Designing a minibinder for an NPCBM/NEW2 domain

Our target is an NPCBM/NEW2 domain-containing protein from Pseudonocardiaceae, possibly just one domain of it: MELDTSNGDTGPGDGPPIVIGGVKYAKGLGAHAPSVIEYYTDSRCTSVTADVGIDDGQGTNGTGTFEIWADGRKVTDSATVTNQMPAKALSADVTGATFVRLVTTDAGDNKNYDHTDWGNARITCS

We start from this 88-residue minibinder: QEAFEELARLAAEYGFSLEELEEDPDYFELELTTRSGRRYEVTIYLEDDRVEFELPGRDARYSFARVLEVALRLARRFRRIRRRRRRR

The site centres on two target strands, one around Tyr39 and one around Ile123, with neighbouring loops that carry Lys27 and Arg44. The binder's fourth strand pairs with the backbone of target Ile123 and Cys125, and its second helix lies alongside. All structures and outcomes here come from a model's assessment of the interface, not from measurement. Residues belong to the binder unless marked as the target's.

We begin with Glu52Ser, Glu54Lys and Phe64Leu, and predicted affinity decreases. The two strand glutamates form salt bridges with target Arg122 and Lys27; serine offers hydrogen bonds instead, while lysine puts like charges together. In the helix, leucine keeps target Tyr39 and Ile123 but loses Thr41. Lost charge pairing is a plausible cause, and the start remains the running best.

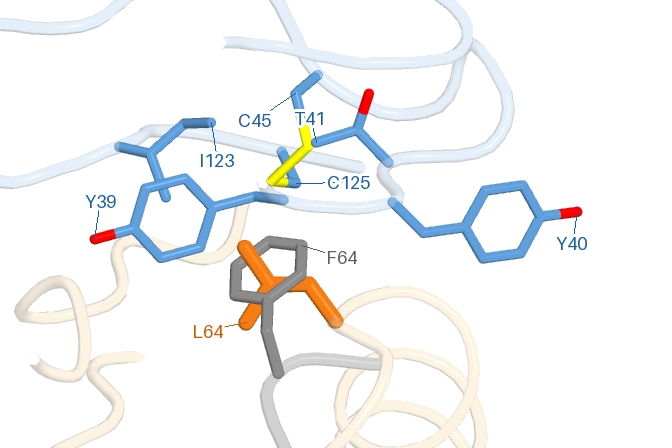
Phe64Leu near target Tyr39, Thr41 and Ile123, with the old side chain gray, the new one orange and target residues blue. The close-ups each come from a single predicted structure, whose polar contacts are dashed; the description keeps to bonds found in a majority of the models.

With Phe53Ile and Leu68Ile, the modelled interaction is about as strong as before. Strand position 53 keeps its backbone bond to target Ile123 but loses its packing, while helix position 68 still rests against target Arg44 and Cys125. Neither substitution is carried forward.

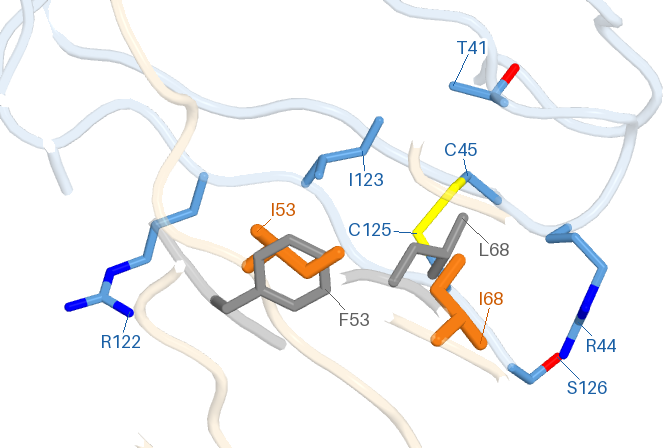
Phe53Ile and Leu68Ile beside target Arg44, Ile123 and Cys125.

Glu41Asn and Ala60Thr give a far better predicted binder. Position 41, in the third strand, gives up a salt bridge with target Lys27, and loop position 60 only grazes the area of target Glu38 before and after. Ala65 gains packing against target Tyr40, but the contacts hardly explain so large a gain. This design becomes the running best.

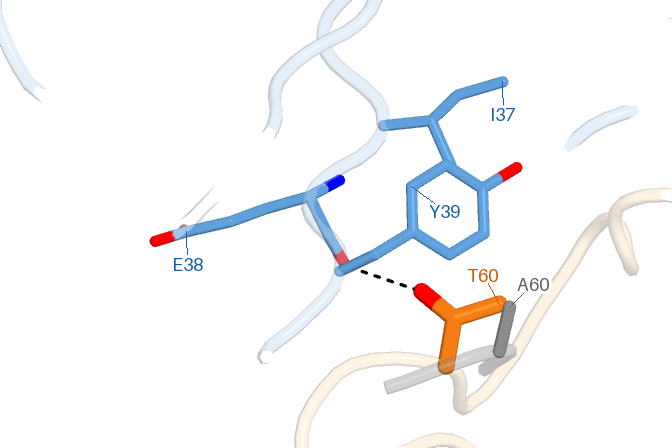
Ala60Thr beside target Ile37, Glu38 and Tyr39.

Adding Glu54Asp, Tyr62Ile and Ser63Asn makes binding less likely, by the model. The shorter aspartate keeps salt bridges to target Lys27 and Arg122 but stops packing against that lysine. In the fifth strand, Ile62 gains backbone bonds to target Glu38 and Tyr40, and Asn63 makes little contact. The lost packing may matter, but we cannot separate the substitutions.

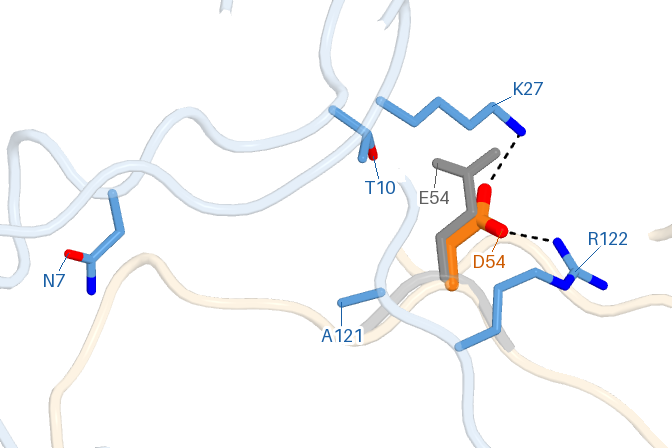
Glu54Asp with target Thr10, Lys27 and Arg122.

Next come Arg50Phe and Glu52Trp, and predicted affinity falls sharply. In the running best, loop residue Arg50 lies against target Thr124 and Glu52 pairs with target Arg122. The model cannot place the variant reliably, perhaps because bulky aromatics suit this polar patch poorly.

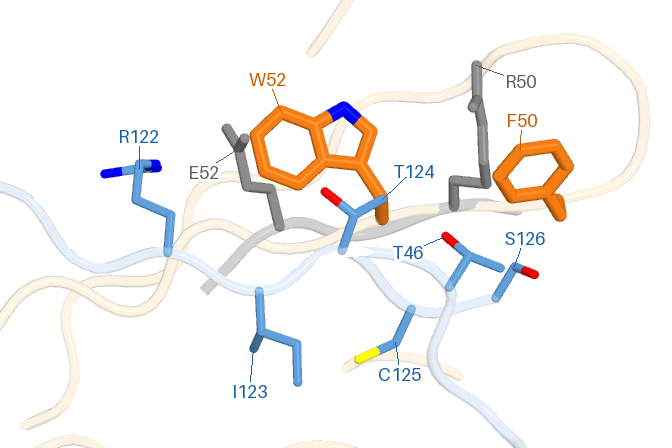
Arg50Phe and Glu52Trp, laid onto the earlier pose, near target Arg122 and Thr124.

Pro56Asp with Glu69Lys is inferior by the score. Pro56, in the loop after the fourth strand, packs against target Tyr39 and hydrogen-bonds to it through the backbone. Aspartate does neither, and the binder shifts. Helix position 69 loses only a glancing contact with target Arg44, so the proline seems the greater loss.

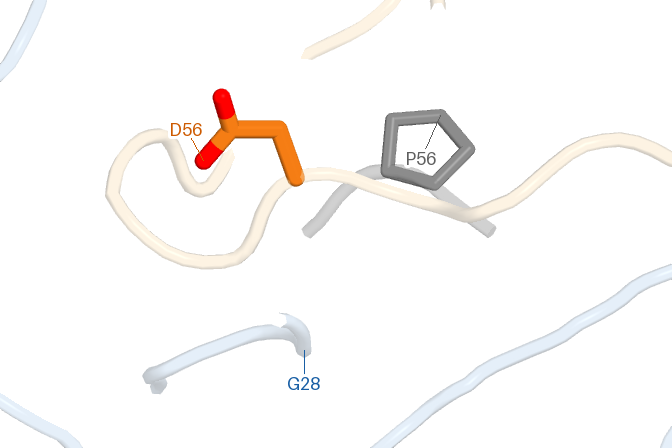
Pro56Asp near target Gly28, with the old binder laid onto the new pose.

With Glu52Arg and Leu55Arg, the modelled interaction gets much weaker. Loop residue Leu55 normally nestles among target Tyr39, Ala121, Arg122 and Ile123. No dependable pose emerges, but we can infer two problems: a charge in a largely nonpolar spot, and repulsion replacing the salt bridge to target Arg122.

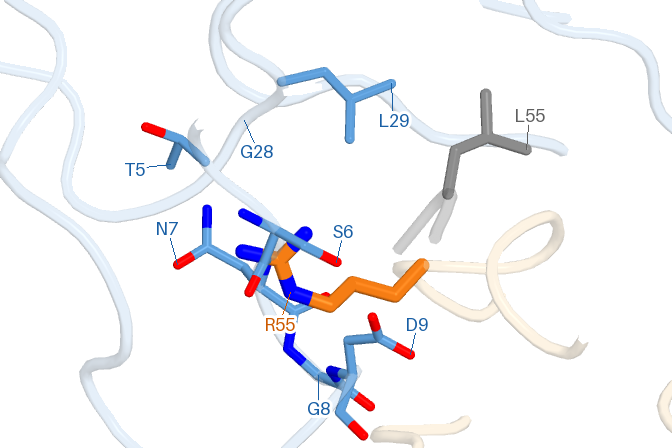
Leu55Arg, laid onto the earlier pose, with target Asp9, Gly28 and Leu29.

Phe53Tyr, Phe64Tyr and Leu68Ile make a much poorer predicted binder. Both phenylalanines pack against target Ile123, where added hydroxyls may be costly to bury. The variant's placement is uncertain, but since Leu68Ile appears earlier in a neutral pair, suspicion falls on the tyrosines.

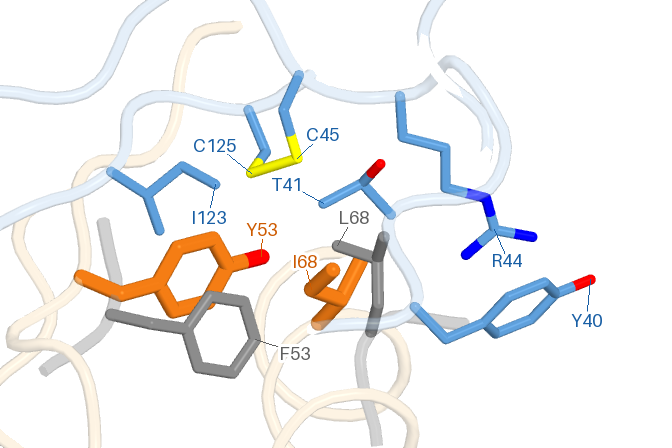
Phe53Tyr and Leu68Ile near target Arg44, Ile123 and Cys125.

For Glu52Ala, Arg61Glu and Phe64Trp, the model finds binding far less likely. Alanine cannot keep the salt bridge to target Arg122, and strand position 61 now has the same charge as its former partner, target Glu38. Tryptophan may also crowd target Tyr39. Without a trustworthy pose, these remain possibilities.

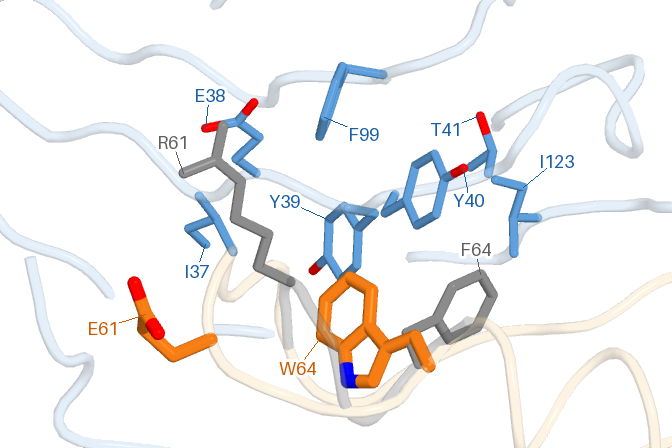
Phe64Trp and Arg61Glu, laid onto the earlier pose, near target Glu38, Tyr39 and Phe99.

Arg50Tyr, Leu68His and Glu69Tyr together are far inferior by the score. The original residues meet target Thr124, Arg44 and Cys125, and the new contacts cannot be read with confidence. Polar histidine may be a poor replacement for leucine's packing, though either tyrosine could contribute.

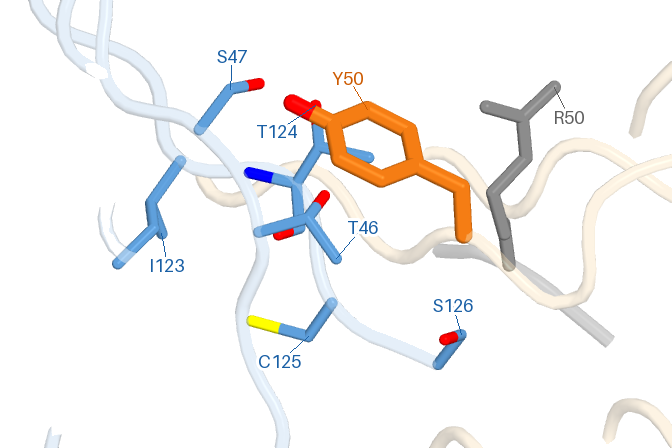
Arg50Tyr, laid onto the earlier pose, beside target Thr124 and Ser126.

When we combine Phe53Ile, Pro56Glu and Glu69Arg, predicted affinity decreases greatly. The binder docks differently: position 53 pairs with target Val36 instead of Ile123, Glu56 leaves target Tyr39, and Arg69 finds no stable partner. Changing two packing residues at once may undermine the original arrangement.

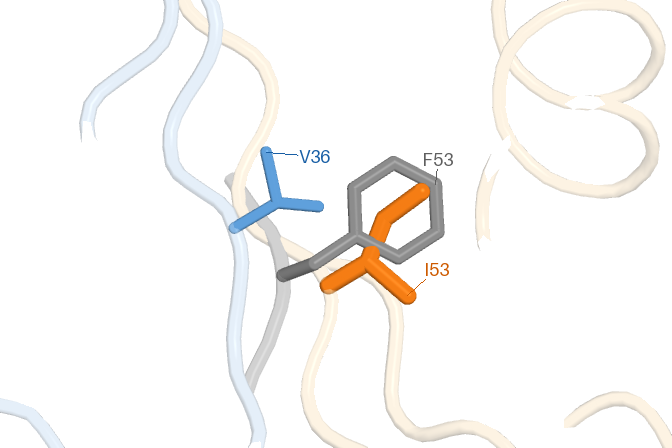
Phe53Ile beside target Val36, with the old binder laid onto the new pose.

Glu54Arg, Leu55Ile and Arg58Ile weaken the modelled interaction severely. The first reverses a charge facing target Lys27 and Arg122, the second reshapes a closely packed side chain, and the third removes a loop arginine lying against target Asp9. Any of these might explain why no clear pose results.

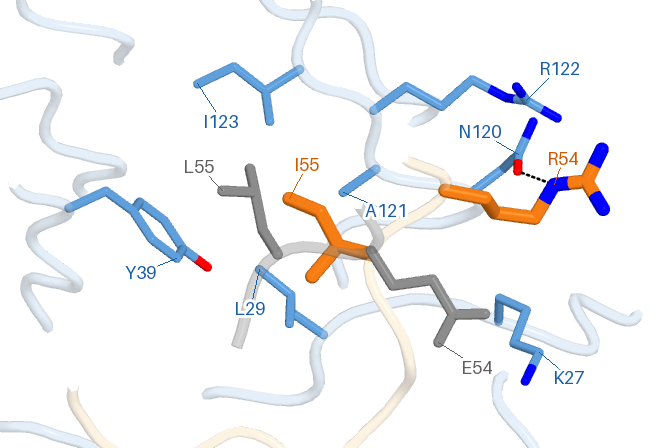
Leu55Ile and Glu54Arg among target Lys27, Tyr39 and Arg122.

The design with Arg39Lys, Phe53Tyr and Arg58Tyr is much less likely to bind, by the model. The binder shifts, strand position 39 loses its faint contacts around target Asp9, and position 58 leaves that aspartate too. Tyr53 still packs against target Ile123, so tyrosine can fit there, and the lost arginines may matter more.

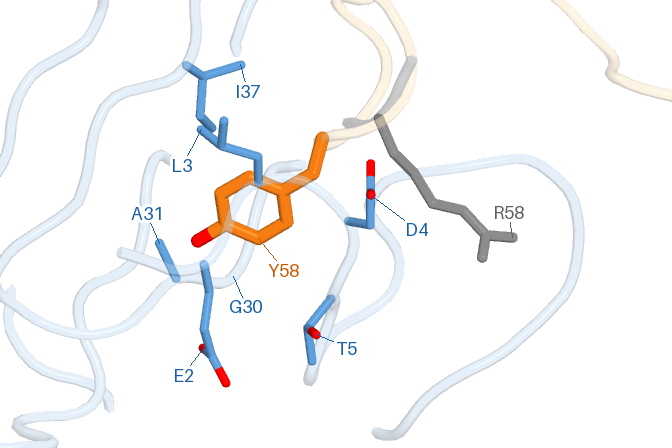
Arg58Tyr near target Leu3, Asp4 and Ile37.

Pro56Leu, Arg58Thr and Leu72Pro bring a large drop in predicted affinity. Leu56 keeps the backbone bond to target Tyr39 without the packing, and position 58 moves from target Asp9 to Ile37. Pro72 loses contact with target Ser126 and, lacking a backbone amide hydrogen, may disturb its helix.

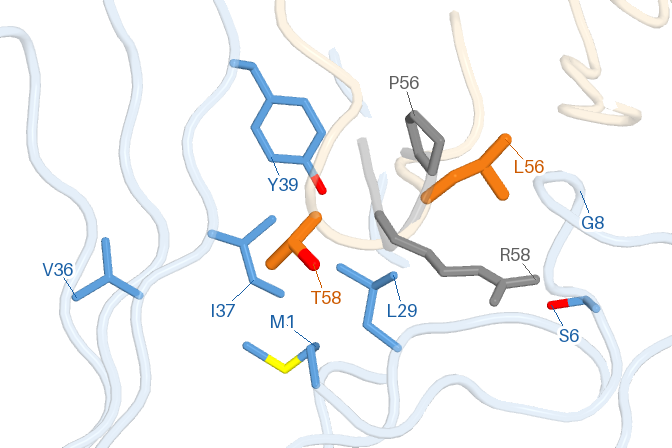
Pro56Leu and Arg58Thr near target Ile37 and Tyr39.

With Arg50Lys, Asp59Gly and Leu68Ile, predicted affinity increases. Lys50 still meets target Thr124, Ile68 still meets target Arg44 and Cys125, and Gly59 merely brushes target Ile37. The gains lie elsewhere: Asn41 hydrogen-bonds to target Thr10, Phe53 packs against target Cys125, and Arg58 forms a salt bridge with target Asp14. Replacing an unengaged aspartate with flexible glycine may let the loop settle, though no design isolates this. All three substitutions join the running best.

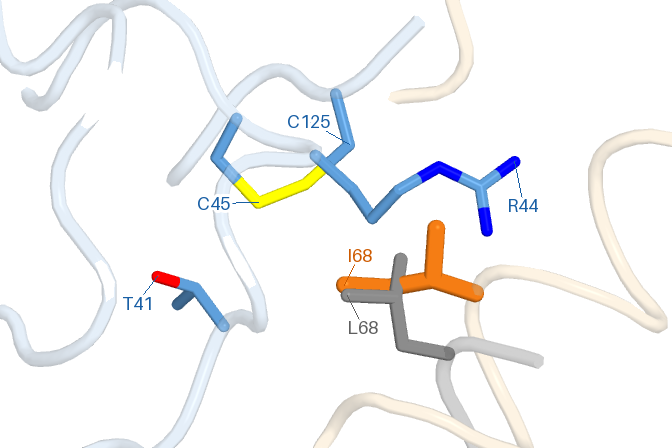
Leu68Ile beside target Arg44, Cys45 and Cys125.

On that background, Leu55His and Leu72Gly yield a far poorer predicted binder. Histidine brings polarity to the cluster around target Tyr39 and Ile123, while glycine removes the side chain that meets target Ser126 and may loosen the helix. This is inference, as the model settles on no reliable arrangement.

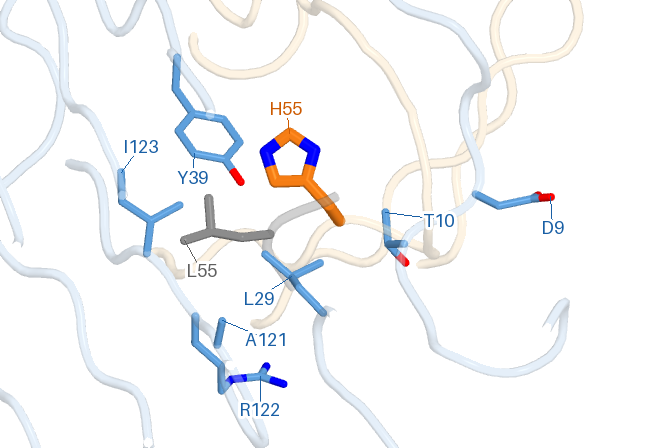
Leu55His, laid onto the earlier pose, among target Tyr39, Ala121 and Ile123.

Pairing Phe53Ile with Ser63Asn is far inferior by the score. In the running best, Phe53 lies against target Ile123 and Cys125, and Ser63 against target Tyr40; the variant's contacts are uncertain. Phe53Ile is tolerated alongside Leu68Ile in the starting design, so either Asn63 or the changed background may be responsible.

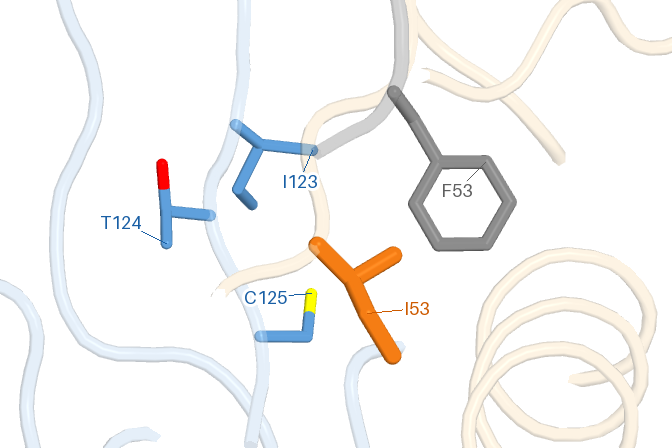
Phe53Ile, laid onto the earlier pose, beside target Ile123, Thr124 and Cys125.

With Thr43Asp, Asp49Pro and Tyr62Ile, the modelled interaction becomes much weaker. Strand residue Asp43 gains a salt bridge to target Arg122, and loop position 49 stays peripheral. Ile62 keeps its backbone bonds but loses target Ile37, and the links from Asn41 and Arg58 to target Thr10 and Asp14 disappear. The new salt bridge apparently cannot compensate.

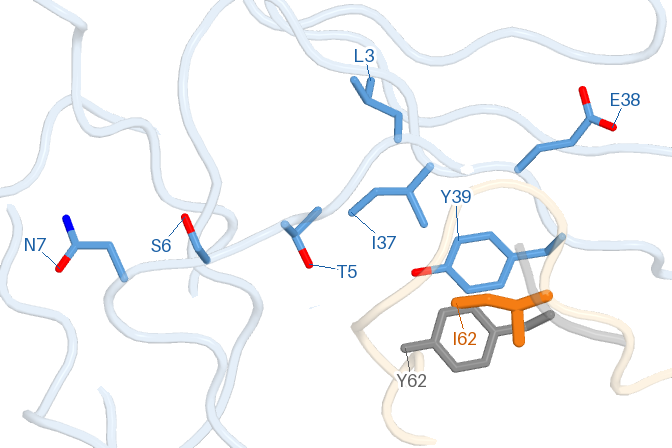
Tyr62Ile near target Ile37, Glu38 and Tyr39.

The best design overall carries Glu41Asn, Arg50Lys, Asp59Gly, Ala60Thr and Leu68Ile, and is a far better predicted binder than the start, with a confidently modelled interface: QEAFEELARLAAEYGFSLEELEEDPDYFELELTTRSGRRYNVTIYLEDDKVEFELPGRGTRYSFARVIEVALRLARRFRRIRRRRRRR

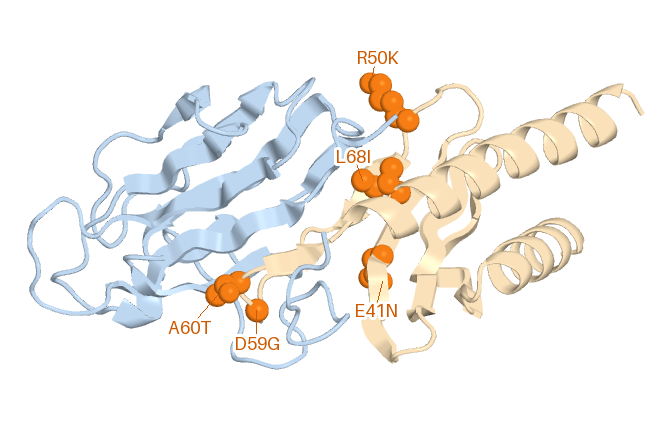
The final complex, with the target pale blue, the binder pale orange and side chains that differ from the start as orange spheres.

So what does this target want? The predictions favor backbone pairing along both of its strands: Val51, Phe53 and Leu55 with target Cys125, Ile123 and Ala121, and Thr60, Tyr62 and Phe64 with target Glu38 and Tyr40. They favor nonpolar packing from Phe53, Leu55, Pro56 and Phe64 around target Tyr39 and Ile123, with aliphatic side chains at helix positions 68 and 72. Around this core, they prefer glutamates at 52 and 54 facing target Arg122 and Lys27, arginines at 39 and 58 facing target Asp9 and Asp14, and lysine or arginine at 50. Asn41, Gly59 and Thr60 belong to the favored combinations, although their separate contributions are unknown.

Because every design changes several residues, the warnings are patterns across designs. The predictions favor avoiding positive charge at 52 and 54, acids at 56, aromatics at 50, replacements for Leu55, and helix-breaking residues at 72.